The target was an ABM domain-containing protein from Exophiala, possibly a single domain of it.

Target sequence: MPIPVLVTVYPESDKVSRVEELVKWVTEEVRKNEPAVSDYRSYEGRGDEPEHTVFMIFFHIENEEELHKRKSLPHHQHIAKVTDEEQLMRRPLKYVVLNGLTQWSR

Starting nanobody (VHH) sequence: QVQLQESGGGTVQPGGSLKLSCSAAPELIYIIGVMGWFRQAPGQEREFVAGIFLLGGRTYYADSVKGRFTISRDNAMNAVYLQMNSVKAEDTAVYYCAANMIADEEALKKGRRYWGQGTQVTVSS

The predicted pose of the binder on its target:
């Protein structure tokens, strides 16, 4: 059963545009290089304050072993390095593995 | 906010053993590449003790603890352990858990790291 995952990204207030570029870049890398990932989508979330912008990324992944392996992949290591070097984040990424509760669509 | 939490510190006799634990918040286990331990004695700089890659489990150690300390991991428990054997007086220090997202030995030793609060280990007769 594919596992639904939510990742929340917390850019520094003056780094939002730069982090948006990286979210777009990594989205394409995941499409090309992570066949275990499906139903991938990302959103910019605006908080109560303009400086509290987040990005939210939802996807499904085949199993938890594949989720653990992602961090060693070149594009994820690249993001880790750039994030550190450019001091892009106000707090670490938040990874939440989800359990399905309810869903419907029109 | 506390992202890494150490436990297991205490007093131990020279030649004895002690096991330290470090738990990572659940959201961190999918992004952390390396974890490990540092220590700081009074009046000294914080020094590297041991590290482990969370994928694959390769370990590395400071020369001063090789053969006496063993680092291990339990990914299911979001935990890393430091087994301290044959302890010496010079092992007395506050022990800190550390982590880095970059899966690289030098990133743990020298990079920008997440830190725990520390746990005291005292070696005394």
């Amino acid at each position: 059963m594919p596992i639904p995952v939510l990742v929340t990204v917390y850019p520094e207030s003056d780094k939002v545009s730069r982090v948006e570029e990286l979210v777009k870049w990594v989205t394409e890398e995941v499409r090309k290089n992570e066949p275990a990932v499906s139903d991938y989508r990302s959103y910019e979330g605006r908080g109560d304050e303009p400086e509290h912008t987040v990005f939210m990324i939802f996807f499904h992944i085949e199993n938890e072993e594949e989720l653990h392996k992602r961090k060693s992949l070149p594009h994820h290591q690249h993001i880790a390095k750039v994030t550190d070097e450019e001091q892009l984040m106000r707090r670490p990424l938040k990874y939440v593995v989800l359990n399905g509760l309810t869903q419907w669509s029109r | 906010q506390v992202q890494l939490q150490e436990s297991g510190g205490g007093t131990v006799q020279p030649g004895g053993s002690l096991k330290l634990s470090c738990s990572a918040a659940p959201e961190l286990i999918y992004i952390i590449g390396v974890m490990g331990w540092f220590r700081q004695a009074p009046g000294q700089e914080r020094e590297f003790v041991a590290g482990i890659f969370l994928l694959g489990g390769r370990t590395y150690y400071a020369d001063s603890v090789k053969g006496r300390f063993t680092i291990s991991r339990d990914n299911a428990m979001n935990a890393v352990y430091l087994q301290m054997n044959s302890v010496k007086a010079e092992d007395t220090a506050v022990y800190y858990c550390a982590a880095n997202m970059i899966a690289d030995e030098e990133a743990l030793k020298k990079g920008r790291r997440y830190w725990g609060q520390g746990t005291q280990v005292t070696v005394s007769s």

All structures and binding effects described here were predicted by computation, and none was measured.

In step 1, with M101F in the binder's CDR3, the target was predicted to be engaged better than by the starting design. The starting nanobody could not be placed reliably on the target, whereas in the variant F101 rested against target P92 and its backbone hydrogen-bonded to target Q77. With no earlier contacts to compare, the role of the ring itself was uncertain. The variant became the running best.

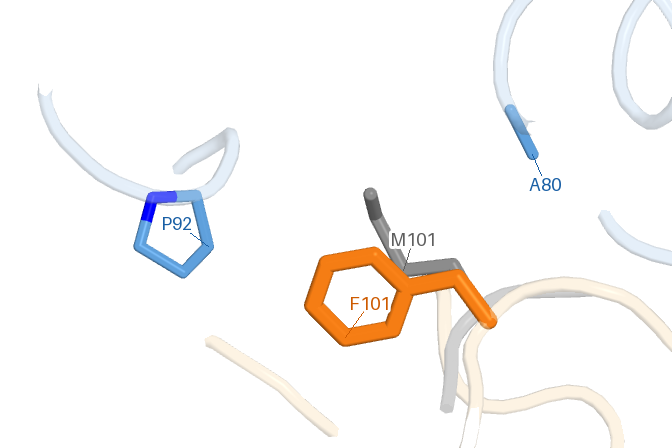
M101F near target A80 and P92, with the old side chain in gray, the new one in orange and target residues in blue. Here and below, any dashes link polar atoms that lie close in one sampled model; some don't hold up in repeat predictions, and the text doesn't count them.

In step 2, Y30R in CDR1 rendered the modelled binder far less sticky toward the target. Binder Y30 had hydrogen-bonded to target E64 and nestled against E64, L67, H68, Y95 and V97; with arginine, no dependable binding arrangement emerged. A flexible, charged chain was probably a poor substitute for a ring on this partly hydrophobic surface, even with a glutamate nearby. Y30 was retained.

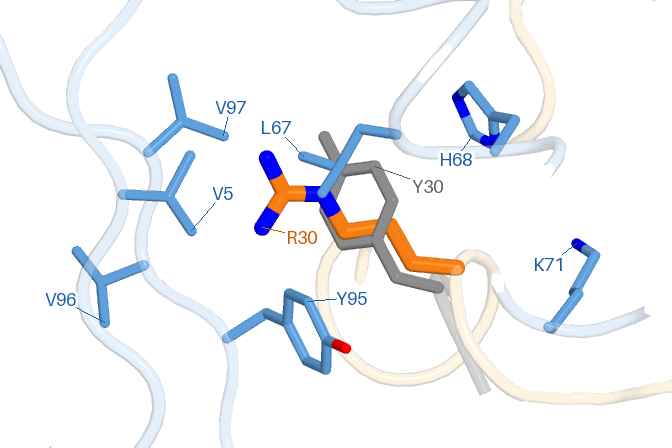
Y30R laid onto the earlier design's pose, among target L67, H68, K71, Y95 and V97.

Step 3 introduced L28Y in CDR1, and the computed verdict was stabilizing for binding. Both leucine and tyrosine lay against target P92, so no new partner accounted for the gain. Aromatic rings often stack well on proline, which may have made tyrosine the better fit. L28Y was carried forward alongside M101F.

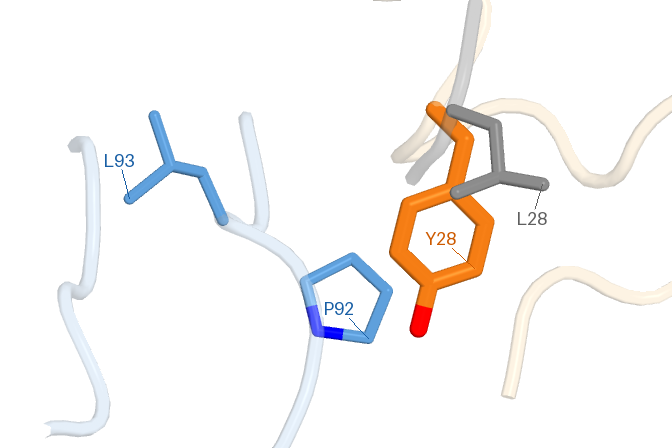
L28Y beside target P92 and L93.

With L55N in CDR2, in step 4, predicted engagement of the target was better than for the running best. Leucine had leaned on target K69. Asparagine instead met target K71 and S72 and formed hydrogen bonds to S72 and the backbone of H68. These polar contacts plausibly outweighed the loss of a backbone hydrogen bond from binder I32 to target K71. L55N joined the running best.

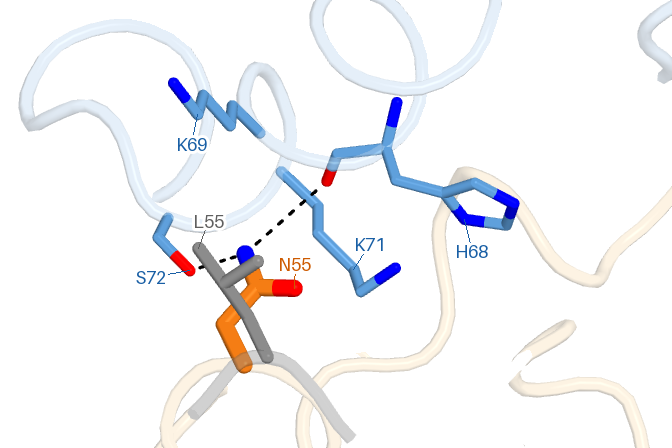
L55N with target H68, K69, K71 and S72.

In step 5, I31V in CDR1 left the binder about as sticky in the prediction as before. Isoleucine had reached target L93 and Y95, while the shorter valine reached only Y95, suggesting that this contact with L93 contributed little. The replacement was not adopted.

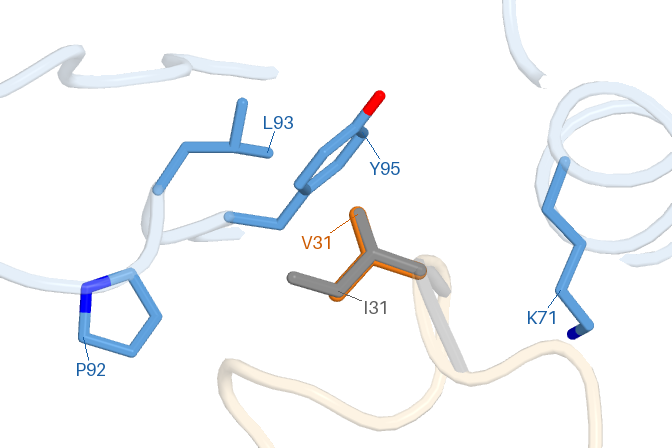
I31V near target K71, P92, L93 and Y95.

Step 6 was the reversal Y28L, computed to be destabilizing for binding. In the running best, binder Y28 now touched both target P92 and L93, and leucine kept only P92. Binder V2 also lost contact with P92, and binder E27 lost its main-chain hydrogen bond with the backbone of target Y95. The tyrosine appeared to help seat the surrounding chain, and it was kept.

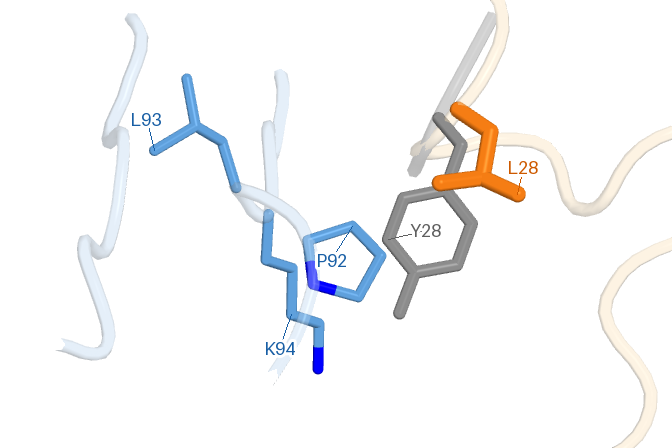
Y28L beside target P92, L93 and K94.

With I32P in CDR1, in step 7, the target was predicted to be engaged far worse than by the running best. Binder I32 had only grazed target K71, yet the proline variant could not be positioned with any certainty. So slight a contact did not explain the result. Proline restricts the backbone and removes its amide hydrogen, and may have distorted the loop. I32 stayed.

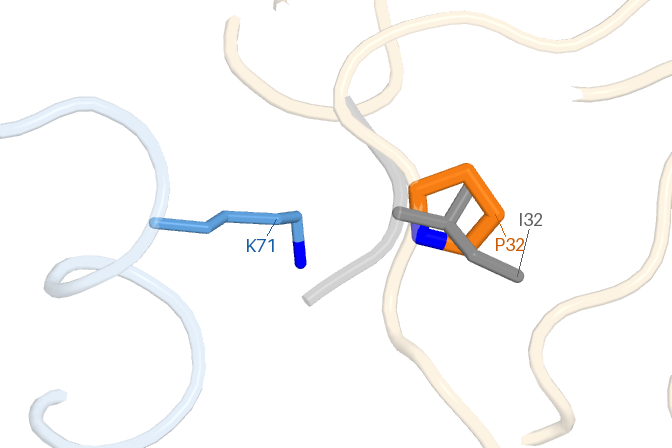
I32P laid onto the earlier design's pose, next to target K71.

In step 8, the reversal F101M made no appreciable difference to the binder's modelled stickiness. Methionine preserved both the backbone hydrogen bond to target Q77 and the contact with P92. Despite step 1, the ring was dispensable here, perhaps because binder Y28 and N55 now helped to hold the pose. The running best kept F101.

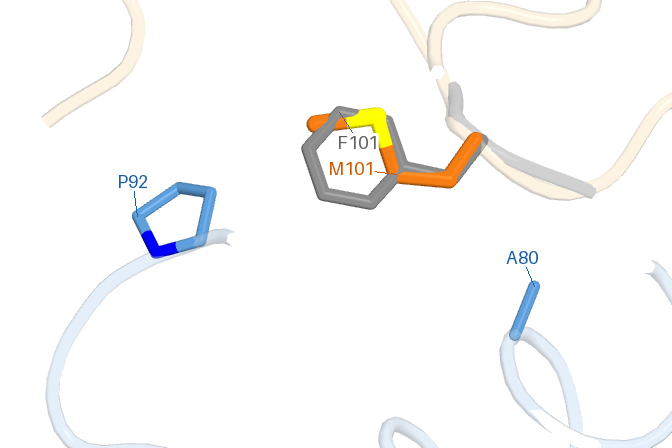
F101M near target A80 and P92.

The change in step 9 was G33A in CDR1, which was predicted to stabilize binding. Glycine had brushed target K71, and alanine lightly touched both K71 and Q77. Elsewhere, binder I32 regained its backbone hydrogen bond to K71 and binder A103 settled against Q77, although binder N55 lost contact with K71. The methyl group may have acted mainly by steadying the loop. G33A was carried forward.

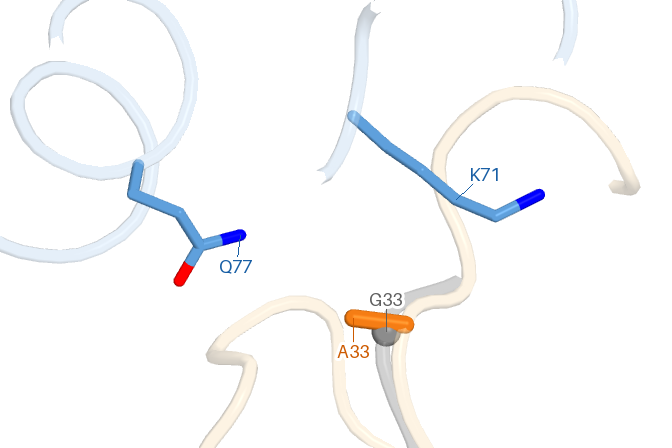
G33A with target K71 and Q77.

With F101V in place, in step 10, the modelled target was engaged about as well as by the running best. Valine gave up the contact with target P92 but retained the backbone hydrogen bond to target Q77. This suggested that the main chain at binder position 101 now mattered more than the reach of its side chain. The running best was unchanged.

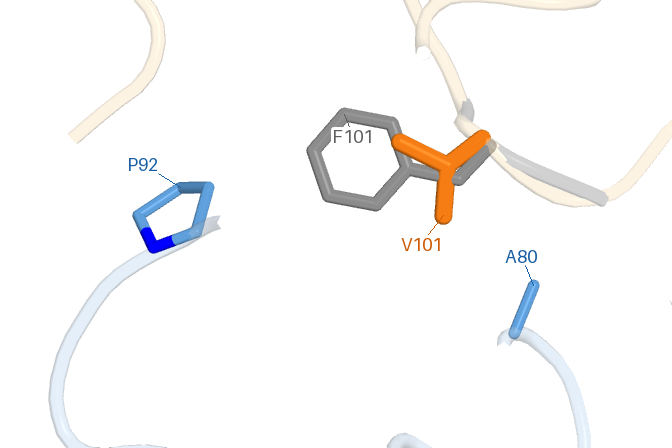
F101V near target A80 and P92.

In step 11, N55W rendered the binder neither more nor less sticky by prediction. The asparagine's hydrogen bonds to target H68 and S72 gave way to a broad contact between tryptophan and target E65, H68, K69 and S72. Wider surface coverage apparently compensated for the lost polar interactions. N55 was retained.

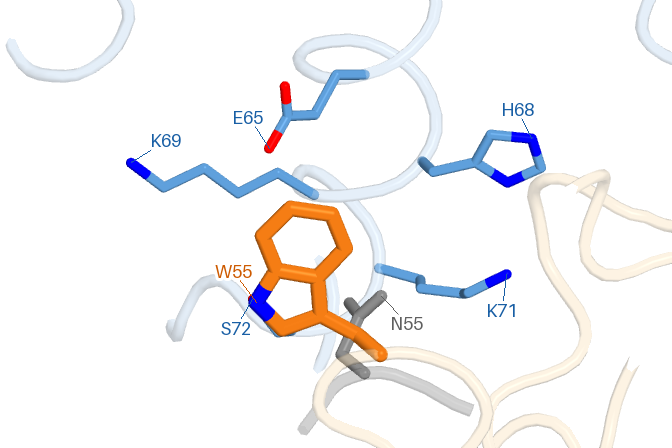
N55W among target E65, H68, K69, K71 and S72.

Step 12 brought R112A in CDR3, and the computed effect on binding was destabilizing. Binder R112 had formed a salt bridge with target D84, whereas alanine made no lasting contact. The neighbouring binder R113 paired with D84 instead, but this was evidently an incomplete substitute, and binder framework residue M77 lost its contact with target H68. R112 stayed.

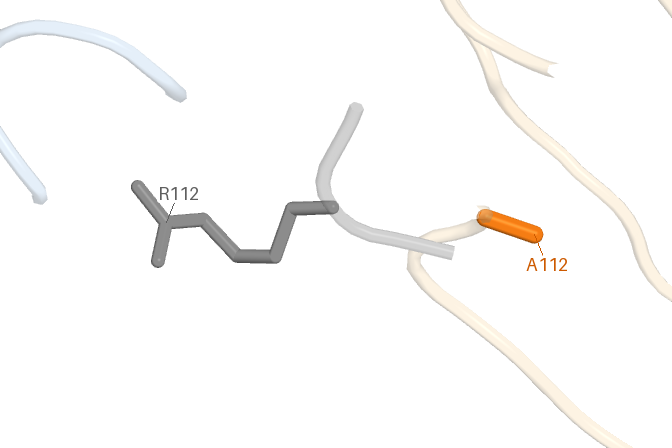
R112A, with the old binder laid onto the new pose and no target residue close enough to be drawn.

With Y114T in CDR3, in step 13, predicted engagement roughly matched that of the running best. Tyrosine had rested on target P92, and threonine had no persistent partner on the target. The contact seemed expendable, possibly because other binder residues also covered P92. The replacement was not carried forward.

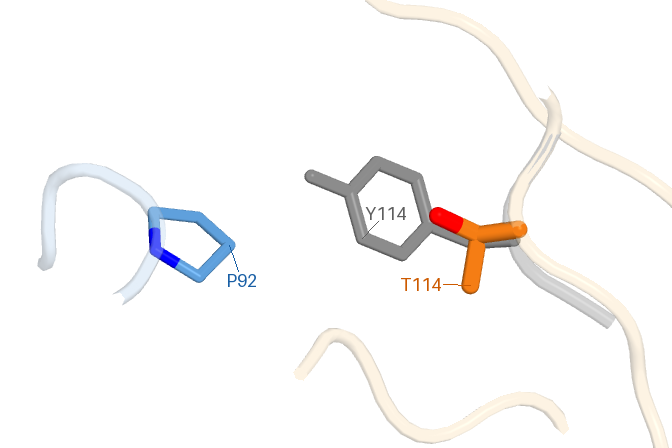
Y114T near target P92.

In step 14, Y30S made the modelled binder less sticky. Serine kept a contact with target Y95 but lost the hydrogen bond to E64 and the packing against E64, L67, H68 and V97. Binder M77 also left target H68, while binder N55 gained contact with target K71. Together with Y30R, this suggested that the site favored a large ring carrying a hydroxyl within reach of E64. Y30 was kept.

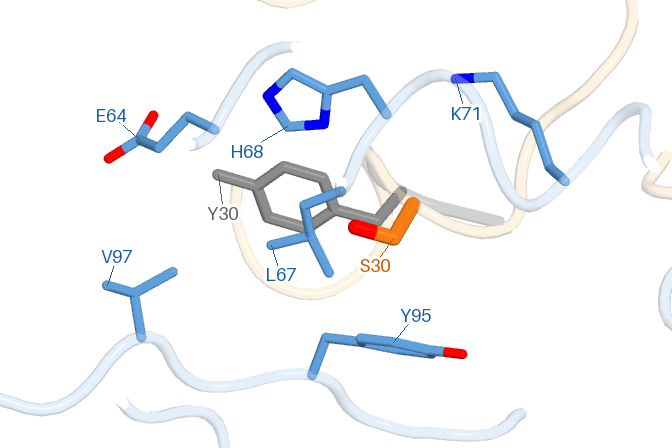
Y30S among target E64, L67, H68, K71, Y95 and V97.

Step 15 introduced A33I, with a predicted verdict of strongly destabilizing for binding. Where alanine had skimmed target K71 and Q77, isoleucine pressed against K71 and S72. Fuller contact did not in itself explain the decline. Since alanine had improved on glycine, the position may have had room for a methyl group but not for a bulky, branched chain. A33 remained.

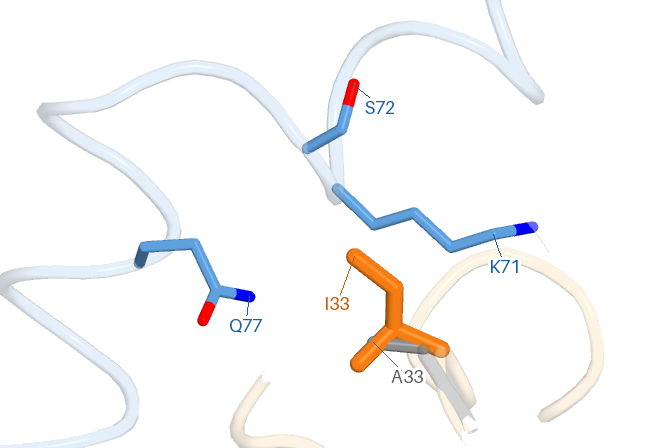
A33I with target K71, S72 and Q77.

With I102E in CDR3, in step 16, the target was engaged far worse in the prediction than by the running best. Both side chains lay against target A80 and K81, but glutamate brought a negative charge close to target D84. Repulsion, along with the cost of partly burying a carboxylate, probably outweighed any attraction to K81. I102 was retained.

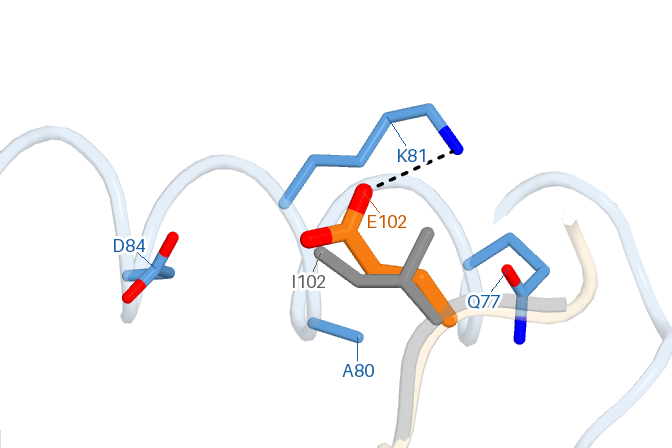
I102E among target Q77, A80, K81 and D84.

In step 17, F101M, now on a binder carrying G33A, left the predicted stickiness essentially unchanged. Like phenylalanine, methionine touched target P92 and hydrogen-bonded through its backbone to target Q77. This agreed with steps 8 and 10 in pointing to a tolerant position. F101 stayed in the running best.

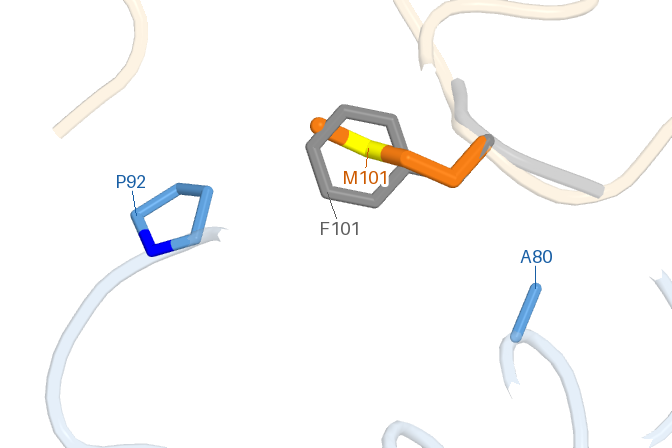
F101M beside target A80 and P92.

The replacement in step 18 was I31P, computed to be neutral for binding. Proline kept the contact with target Y95 and lost L93, as valine had. Binder I29 lost its contact with target H68 and its backbone hydrogen bond to target K71, but the backbone of binder Y30 bonded to K71 instead. Binder Y28 and N55 also gained contacts with target K94 and K71, respectively. Gains and losses seemed to balance, and I31 was kept.

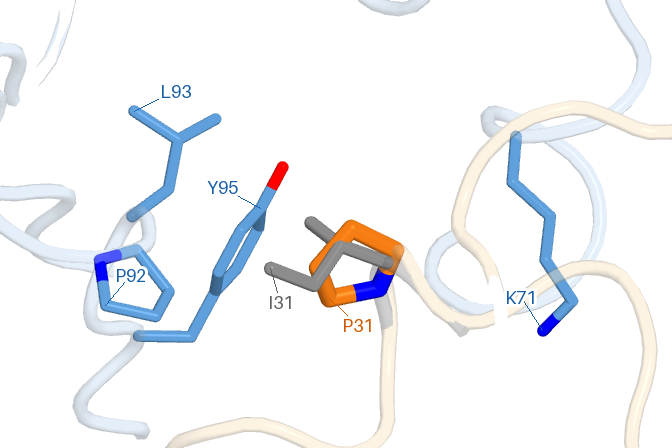
I31P near target K71, P92, L93 and Y95.

With R112V in place, in step 19, the target was predicted to be engaged worse than by the running best. Valine held no stable contact with the target, and the salt bridge to target D84 again passed to binder R113. That alanine and valine both fell short suggested that the charge was better placed at position 112. The replacement was dropped.

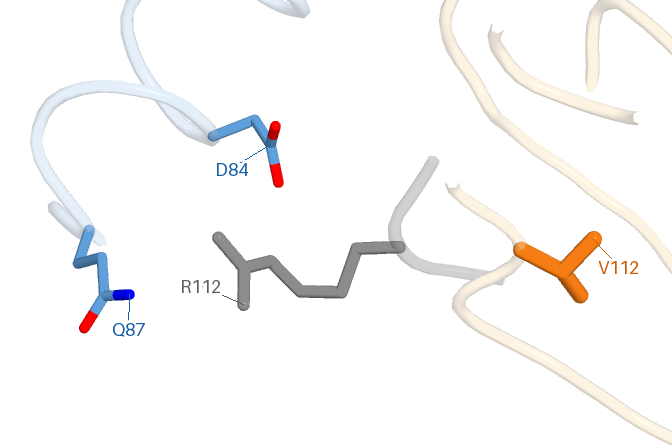
R112V with target D84 and Q87.

The best design overall was the one reached in step 9, carrying L28Y+G33A+L55N+M101F. It was predicted to bind far better than the starting nanobody, and its interface was modelled with confidence.

Final sequence: QVQLQESGGGTVQPGGSLKLSCSAAPEYIYIIAVMGWFRQAPGQEREFVAGIFLNGGRTYYADSVKGRFTISRDNAMNAVYLQMNSVKAEDTAVYYCAANFIADEEALKKGRRYWGQGTQVTVSS

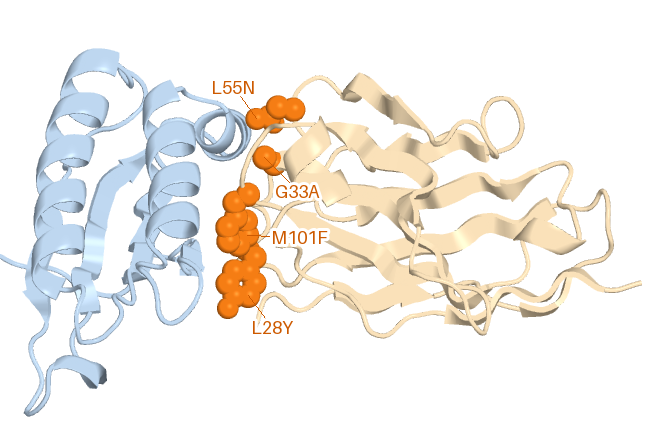
The whole final complex, with the target in pale blue, the binder in pale orange and the side chains that differ from the start as orange spheres.

Taken together, the predictions favored a binder anchored by both CDR1 and CDR3. In CDR1 they favored tyrosine at position 30, spanning target helix residues E64, L67 and H68 and strand residues Y95 and V97, and tyrosine over leucine at 28, against target P92. Alanine suited position 33 better than glycine or isoleucine. The loop's shape probably mattered too, since the backbone of binder E27 bonded to target Y95, and those of binder I29 and I32 to target K71. In CDR3 the predictions favored a hydrophobic side chain at 102, against target A80 and K81, and arginine at 112, opposite target D84. At position 55 in CDR2, hydrogen-bonding asparagine was preferred to leucine, and a broad tryptophan served about as well as asparagine.

Other binder positions were more forgiving. Position 31 accepted valine or proline, and 114 accepted threonine. Phenylalanine at 101 helped at the outset, but methionine or valine did about as well in later designs. The predictions argued against arginine or serine at 30, proline at 32, a bulky branched residue at 33, a negative charge at 102 beside target D84, and removal of the positive charge at 112.